Mutations in a nanobody designed against a Bola-like protein

The target is a Bola-like protein from Kickxellaceae.

Target sequence: MVTADEIESLIQTNIGDIHKIQIEDVSGGCGSMFNVMIVSDKFKGLMRLKQHKLVHQALGDKMKELHALTLKLYTEEQYQKTVSESAEAADKSQ

Starting nanobody, numbered sequentially along the chain: EVQLVESGGGLVQAGESLRLSCAASGSLAGAEMVGWYRQPPGKQREGVAAIVNDRTINYAESVKGRFAISKANAKNTVYLQMNSLRPEDTAVYYCKVRRGFTFYWGQGTQVTVSS

Predicted starting complex, target first:
């Protein structure tokens, strides 16, 4: 069983320069299935596969305890684009 | 808003110890994460240690067994005890705090370890 606190501590330590993080246990509190969103410029210049590898490496042996891990990984620039697109969509509803 | 001020850095010889302090202008009792980070010369900033929700602690592999992070809520201070220092530990050390979705950084303190 893995906790959201454990996931955050590993990411904050092993990836480090985190601008935003959200972690949700989607296994009903069983600690086996998580949705994780990370914003970090440590992902800049990396292909998606390598970005996922960084997170898997940061979690280390805890990966063996997970049934599912869903990742949404962004650089700061990419994240700001999603924020701007959401604001634009809301503005069009006027 | 929380302001963070690191102190305790300096020049030491390999094998010696230093204790860094990070004083916060506001309460740390509700902070979901506190941590120490370092930027070695010419390199990207890297994580050193983190405490999540006052109970889950993790260390970078390179400092395990030598460094200890702690948080004193009554003093609004985060500490990093650094033992058995090596030249590779030379860096500017920063503390970071997360409250909700907001991250706060200190200005950094220089630690230089000579051989």

All structures and effects on binding described here are computed, and none has been tested by experiment.

1. M33H with K96F ranks far worse than the starting design, which serves as the reference until a variant improves on it. In the reference, M33 of CDR1 rests against target Q12, and K96 of CDR3 hydrogen bonds to Q12 and the backbone of target G16. The variant yields no reliable model of the complex. Phenylalanine cannot make the lysine's hydrogen bonds, a plausible cost, but the histidine may also contribute.

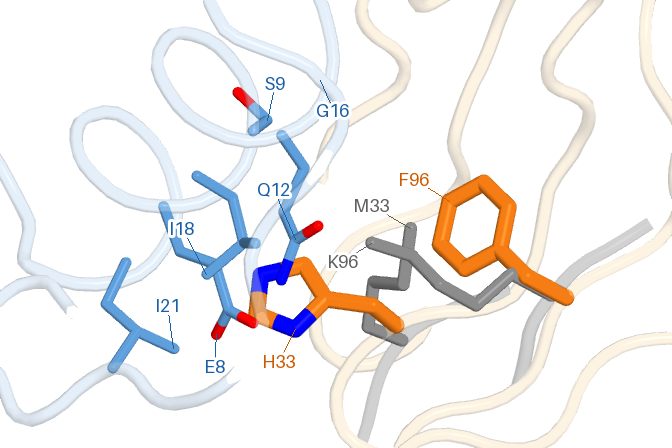
M33H and K96F overlaid on the reference pose near target Q12 and G16, with old side chains in gray, new ones in orange and target residues in blue. Throughout, dashed lines are the polar contacts of just the one model drawn; the discussion ignores those that don't recur across predictions.

2. Y59Q, in CDR2, is predicted to weaken binding. The tyrosine only grazes target T13 and N14, and the glutamine only T13. Elsewhere, binder R45 loses its salt bridge to target D17 and binder F103 loses contact with target K20, so the effect may be indirect.

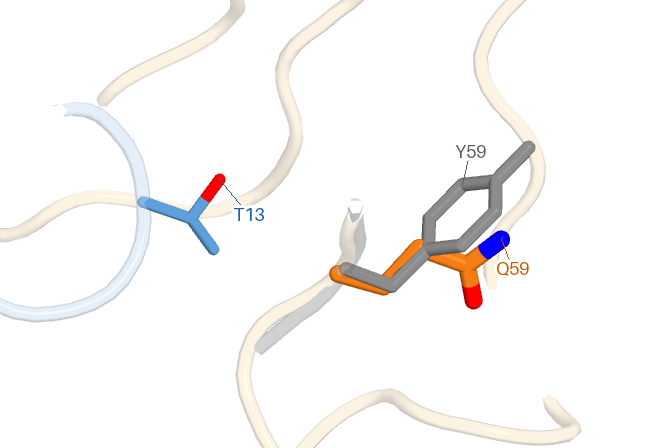
Y59Q beside target T13.

3. The CDR2 pair V52A and N53Q is strongly disfavored by the calculation. Binder V52 ordinarily lies against D5, E8 and S9 of the target helix, while binder N53 hydrogen bonds to D5. No dependable pose emerges for the variant. Alanine would cover less of the helix and glutamine would extend the amide farther, and either could disturb the fit.

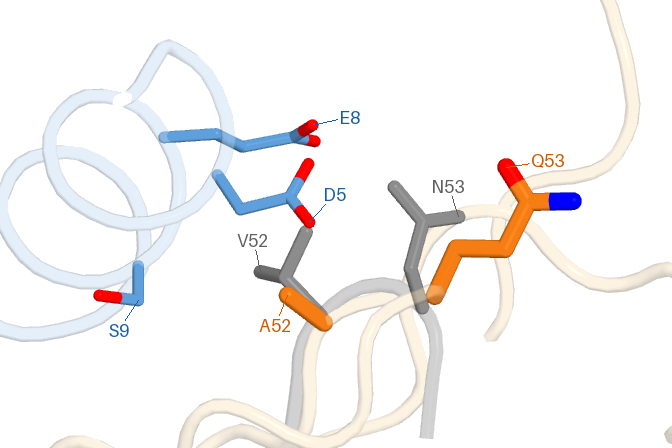
V52A and N53Q overlaid on the reference pose, with target D5, E8 and S9.

4. A50V, also in CDR2, is predicted to bind better. Alanine scarcely reaches target S9, Q12 and T13, whereas valine packs against S9 and Q12. Its added methyl groups probably fill a small gap beside the helix, where even polar residues offer carbon atoms to pack on. This variant becomes the reference.

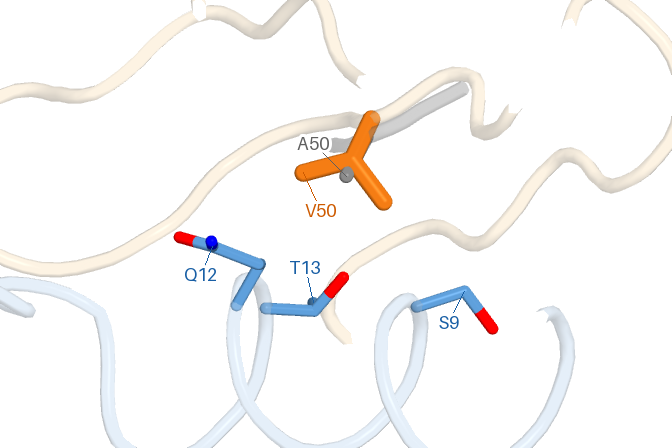
A50V with target S9, Q12 and T13.

5. With V50A and F103Y, computed binding goes down sharply. Restoring alanine reduces position 50 to glancing contact with target S9, Q12 and T13. In CDR3, Y103 keeps the phenylalanine's packing on target H19 and adds a hydrogen bond to target Q12. Given variant 4, the missing valine probably explains part of the decline, and the new bond does not offset it.

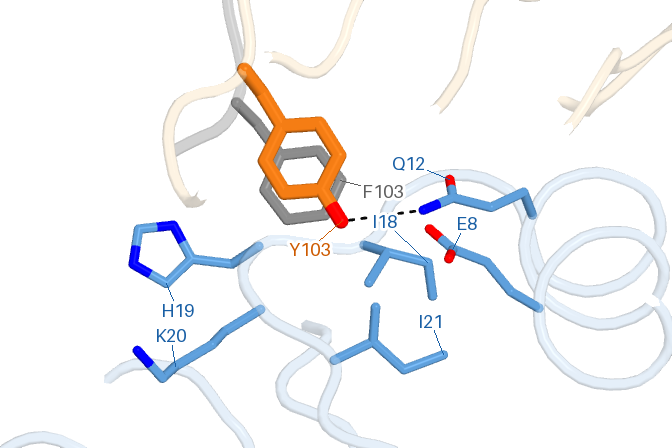
F103Y with target Q12, I18 and H19.

6. N53T with F101D ranks about level with the reference. Threonine preserves the asparagine's hydrogen bond and packing with target D5, suggesting that another small donor can serve here. In CDR3, position 101 exchanges packing on target Q22 for a salt bridge to target K20. The trade may be roughly even, though opposing effects of the mutations could also cancel. Neither is retained.

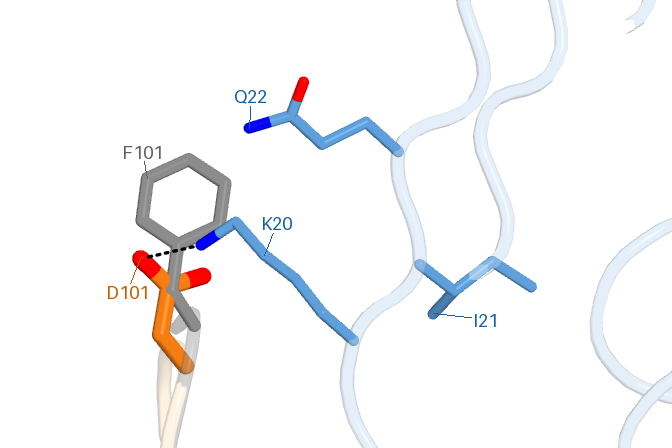
F101D with target K20, I21 and Q22.

7. The calculation disfavors N53R combined with F103Y. Arginine replaces the hydrogen bond to target D5 with a salt bridge, and Y103 again bonds to target Q12 while resting on H19. However, binder R45 loses its salt bridge to target D17. Since binder R55 already pairs with D5 in the reference, another positive charge may add little, but neither mutation can be singled out.

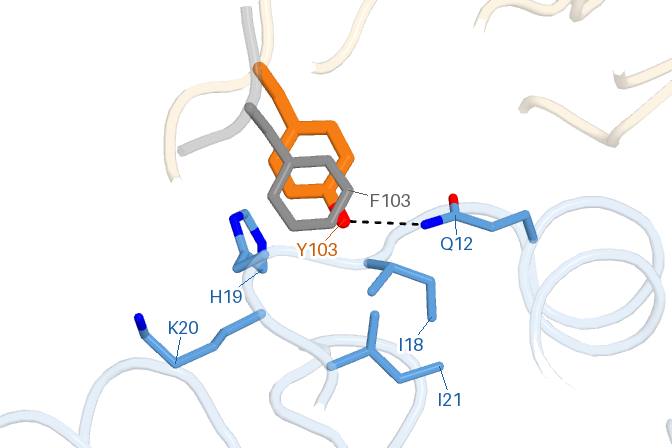
F103Y with target Q12, H19 and K20.

8. V52F and R55K together are predicted to bind far worse. In the reference, these CDR2 residues supply packing on target D5, E8 and S9 and a salt bridge to D5, respectively. The variant cannot be placed on the target with confidence. The ring may be too bulky for the valine's space, or lysine may keep the charge without reproducing arginine's geometry.

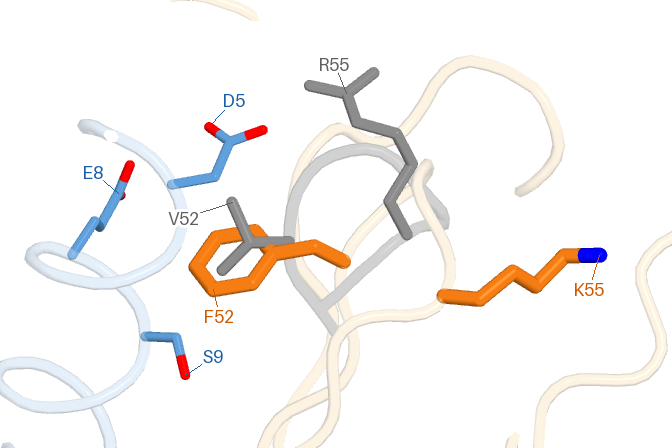
V52F and R55K with target D5, E8 and S9.

9. R98H alone lowers computed binding substantially. This CDR3 arginine forms a salt bridge with target E8, a residue the histidine hardly reaches. Histidine is shorter and mostly uncharged at neutral pH, so the result suggests that the position needs both length and positive charge.

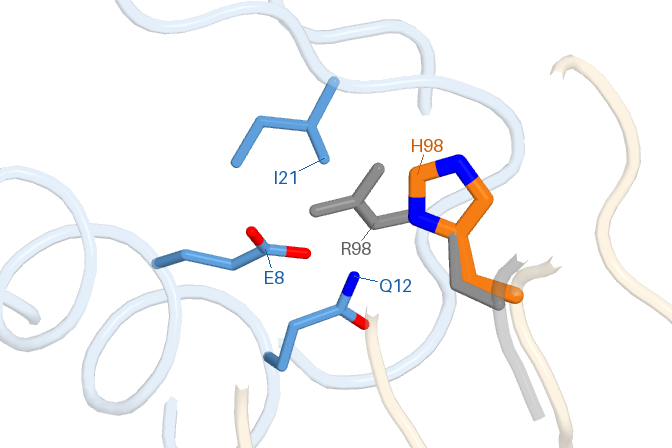
R98H with target E8, Q12 and I21.

10. V50I with Y59H ranks worse than the reference. Isoleucine packs on target Q12 and T13, where valine packed on S9 and Q12, and H59 brushes T13 much as the tyrosine did. Binder K96 also loses its hydrogen bond to the target G16 backbone. The larger residue at 50 may shift the fit, although replacing Y59 was already unfavorable in variant 2.

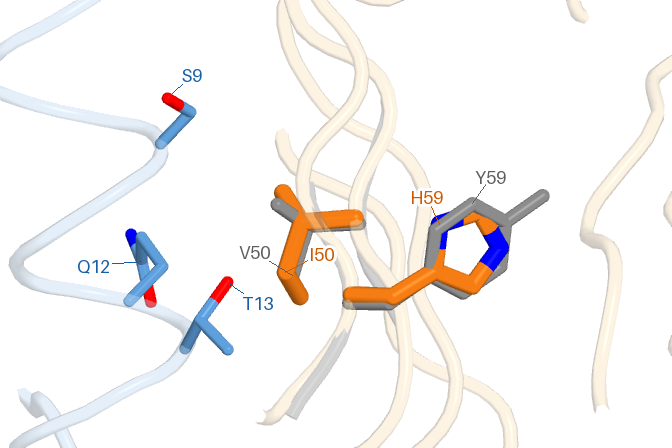
V50I and Y59H with target S9, Q12 and T13.

11. T56V with F103Y leaves computed binding essentially unchanged. In CDR2, valine lies against target D5 and E6 just as the similarly shaped threonine does. Y103 keeps contact with target H19, adds packing on I18 and hydrogen bonds to Q12. That bond has now appeared in several combinations without a net gain, and the reference is kept.

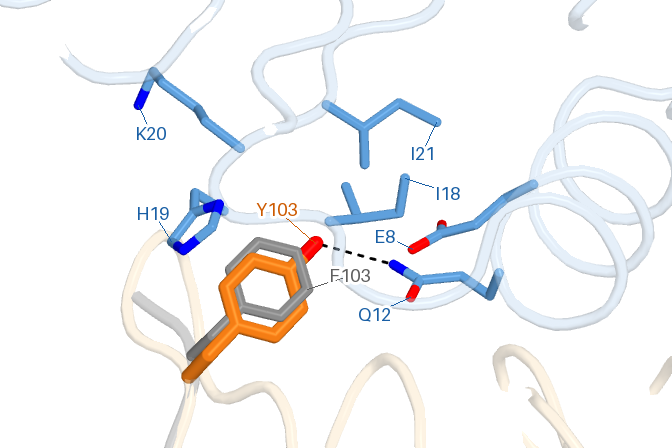
F103Y with target E8, Q12, I18 and H19.

12. V50N is predicted to weaken binding. Asparagine hydrogen bonds to target S9, including its backbone, and to T13, but gives up the valine's packing on Q12. Binder V52 also loses contact with target E8. A partly buried amide must shed its water, and the new bonds probably fail to repay that cost and the lost packing.

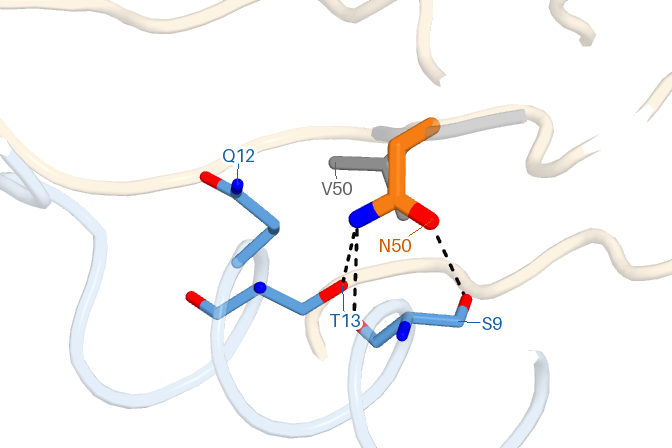
V50N with target S9, Q12 and T13.

13. V50F with R98F ranks far below the reference. No trustworthy pose is obtained, so the new contacts are unknown. The pair puts a large ring where valine meets target S9 and Q12, and removes the charge that pairs with target E8. Variant 9 suggests that losing R98 could suffice, leaving the effect of F50 unresolved.

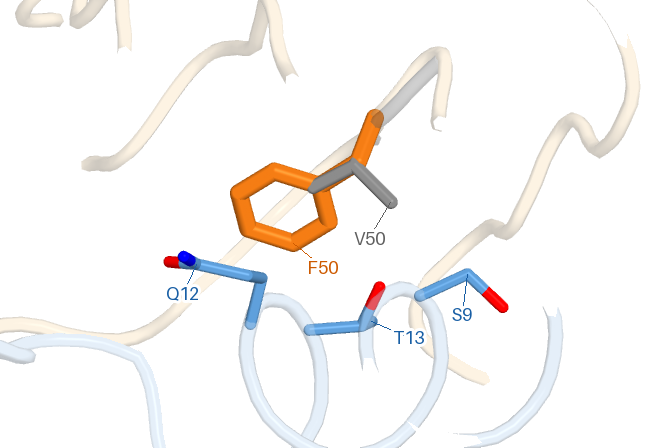
V50F overlaid on the reference pose, with target S9, Q12 and T13.

14. F101L with F103A is favored by the calculation. Both residues keep the packing of their predecessors, on target Q22 and H19 respectively, and now form backbone-to-backbone hydrogen bonds, L101 with target I21 and A103 with H19. Binder T102 gains a hydrogen bond to target K20, and binder M33 gains contact with target E8. Smaller side chains seem to let CDR3 settle along the edge of the target strand, though their separate contributions are unknown. Both mutations enter the reference.

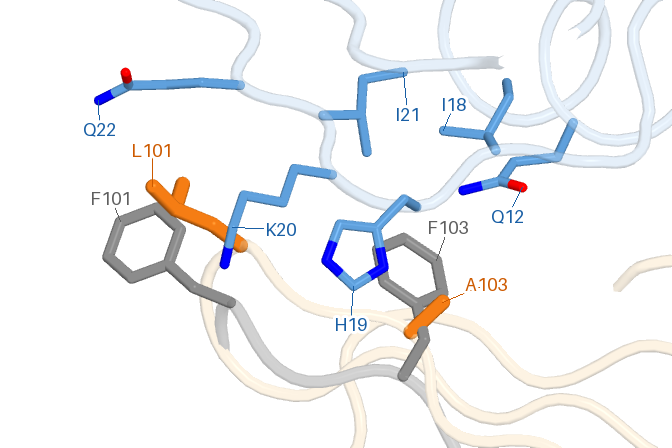
F101L and F103A with target H19, K20, I21 and Q22.

15. Computed binding goes down with T56Q and T102I. Glutamine maintains the packing on target D5 and E6, but isoleucine loses the threonine's hydrogen bond to target K20 and makes no lasting contact. The backbone bonds of binder L101 and A103 disappear too, as does the contact between binder M33 and target E8. This points to the T102 hydroxyl as a support for the strand pairing, although T56Q may share responsibility.

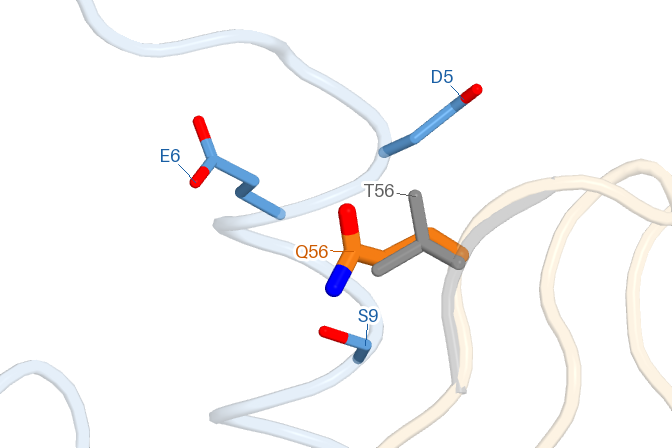
T56Q with target D5, E6 and S9.

16. V50P with R55L is predicted to weaken binding severely. The modelled complex is too uncertain for contacts to be assigned. Proline could distort the binder's backbone where valine meets target S9 and Q12, and leucine cannot replace the arginine's salt bridge to target D5. Either is a plausible cause.

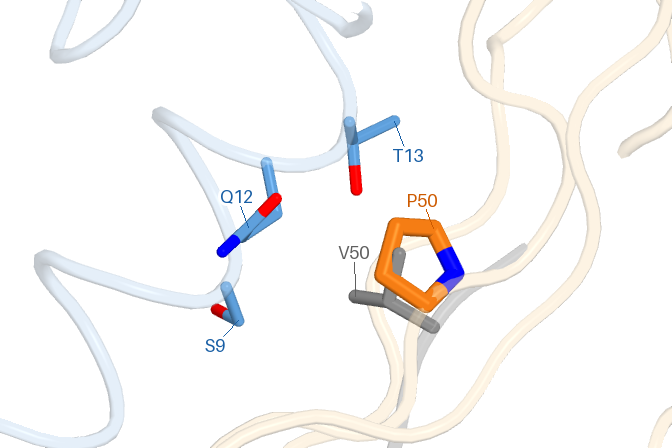
V50P overlaid on the reference pose, with target S9, Q12 and T13.

17. A31V with T56V ranks better than the reference. Position 31, in CDR1, has no persistent target contact as either residue, and position 56 packs on target D5 and E6 before and after. The contacts therefore do not explain the gain, and neither mutation is tested alone. Both are carried forward.

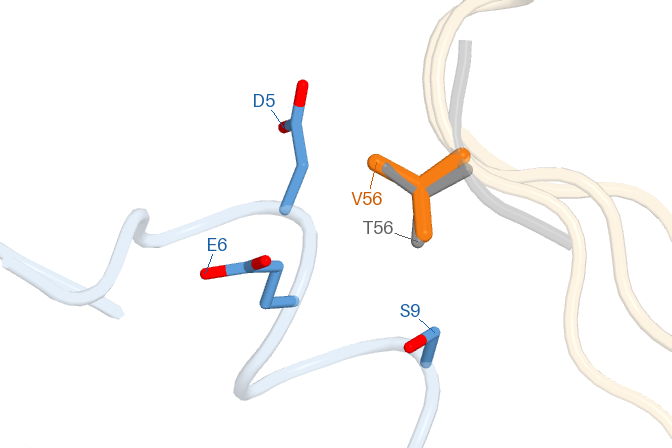
T56V with target D5, E6 and S9.

18. V52L is strongly disfavored by the calculation. Leucine touches the same target residues as valine, D5, E8 and S9, and the only contact lost is between binder M33 and target E8. That change hardly accounts for so large an effect. Together with the pairs containing V52A and V52F, the result suggests that the site depends on valine's compact, branched shape. The reference keeps V52.

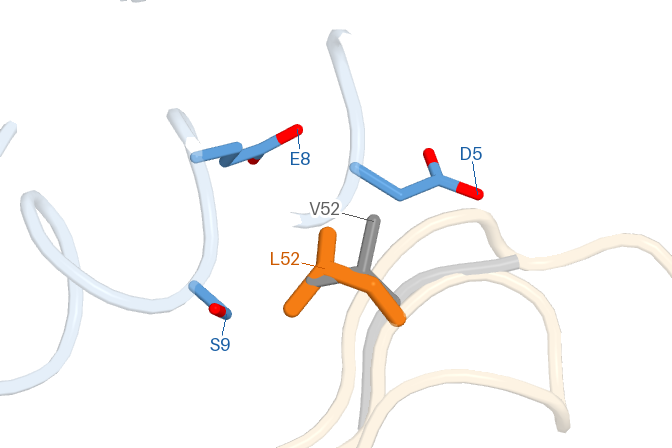
V52L with target D5, E8 and S9.

The best design overall is variant 17. It carries A31V, A50V, T56V, F101L and F103A, ranks far better than the starting nanobody, and has a confidently predicted interface.

Final sequence: EVQLVESGGGLVQAGESLRLSCAASGSLAGVEMVGWYRQPPGKQREGVAVIVNDRVINYAESVKGRFAISKANAKNTVYLQMNSLRPEDTAVYYCKVRRGLTAYWGQGTQVTVSS

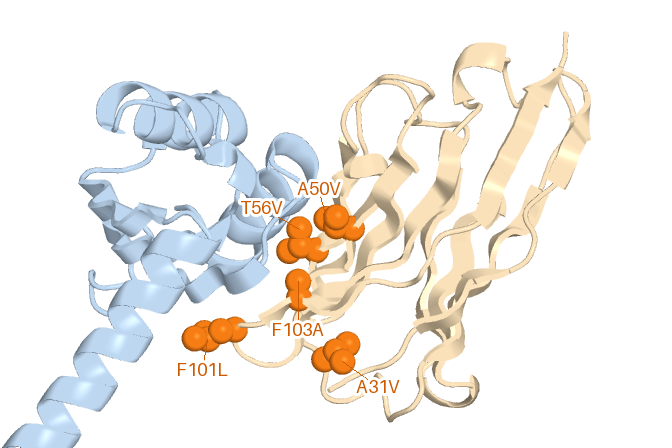
The whole final complex, with the target in pale blue, the binder in pale orange and side chains that differ from the start as orange spheres.

Against the target helix, the predictions favor compact nonpolar side chains surrounded by polar partners. Valine is preferred at binder position 50, against target S9 and Q12, and at 52, against D5, E8 and S9, and is accommodated at 56. The favored designs keep arginine at binder positions 55, 98 and 45, paired with target D5, E8 and D17, with direct single-mutation support only at 98. They also keep a small hydrogen bond donor at 53 for target D5, and binder N58 for target T13. Target Q12 is held by binder M33, Y37 and K96, with Y37 and K96 also reaching target G16.

Along the target strand from H19 to Q22, the predictions favor backbone pairing with CDR3, obtained with leucine at 101, threonine at 102 and alanine at 103. They argue against resizing V52, placing alanine or asparagine at 50, removing the charge at 98 or replacing Y59. Added side-chain hydrogen bonds and salt bridges do not by themselves assure better predicted binding on this surface, where close fit appears to matter more.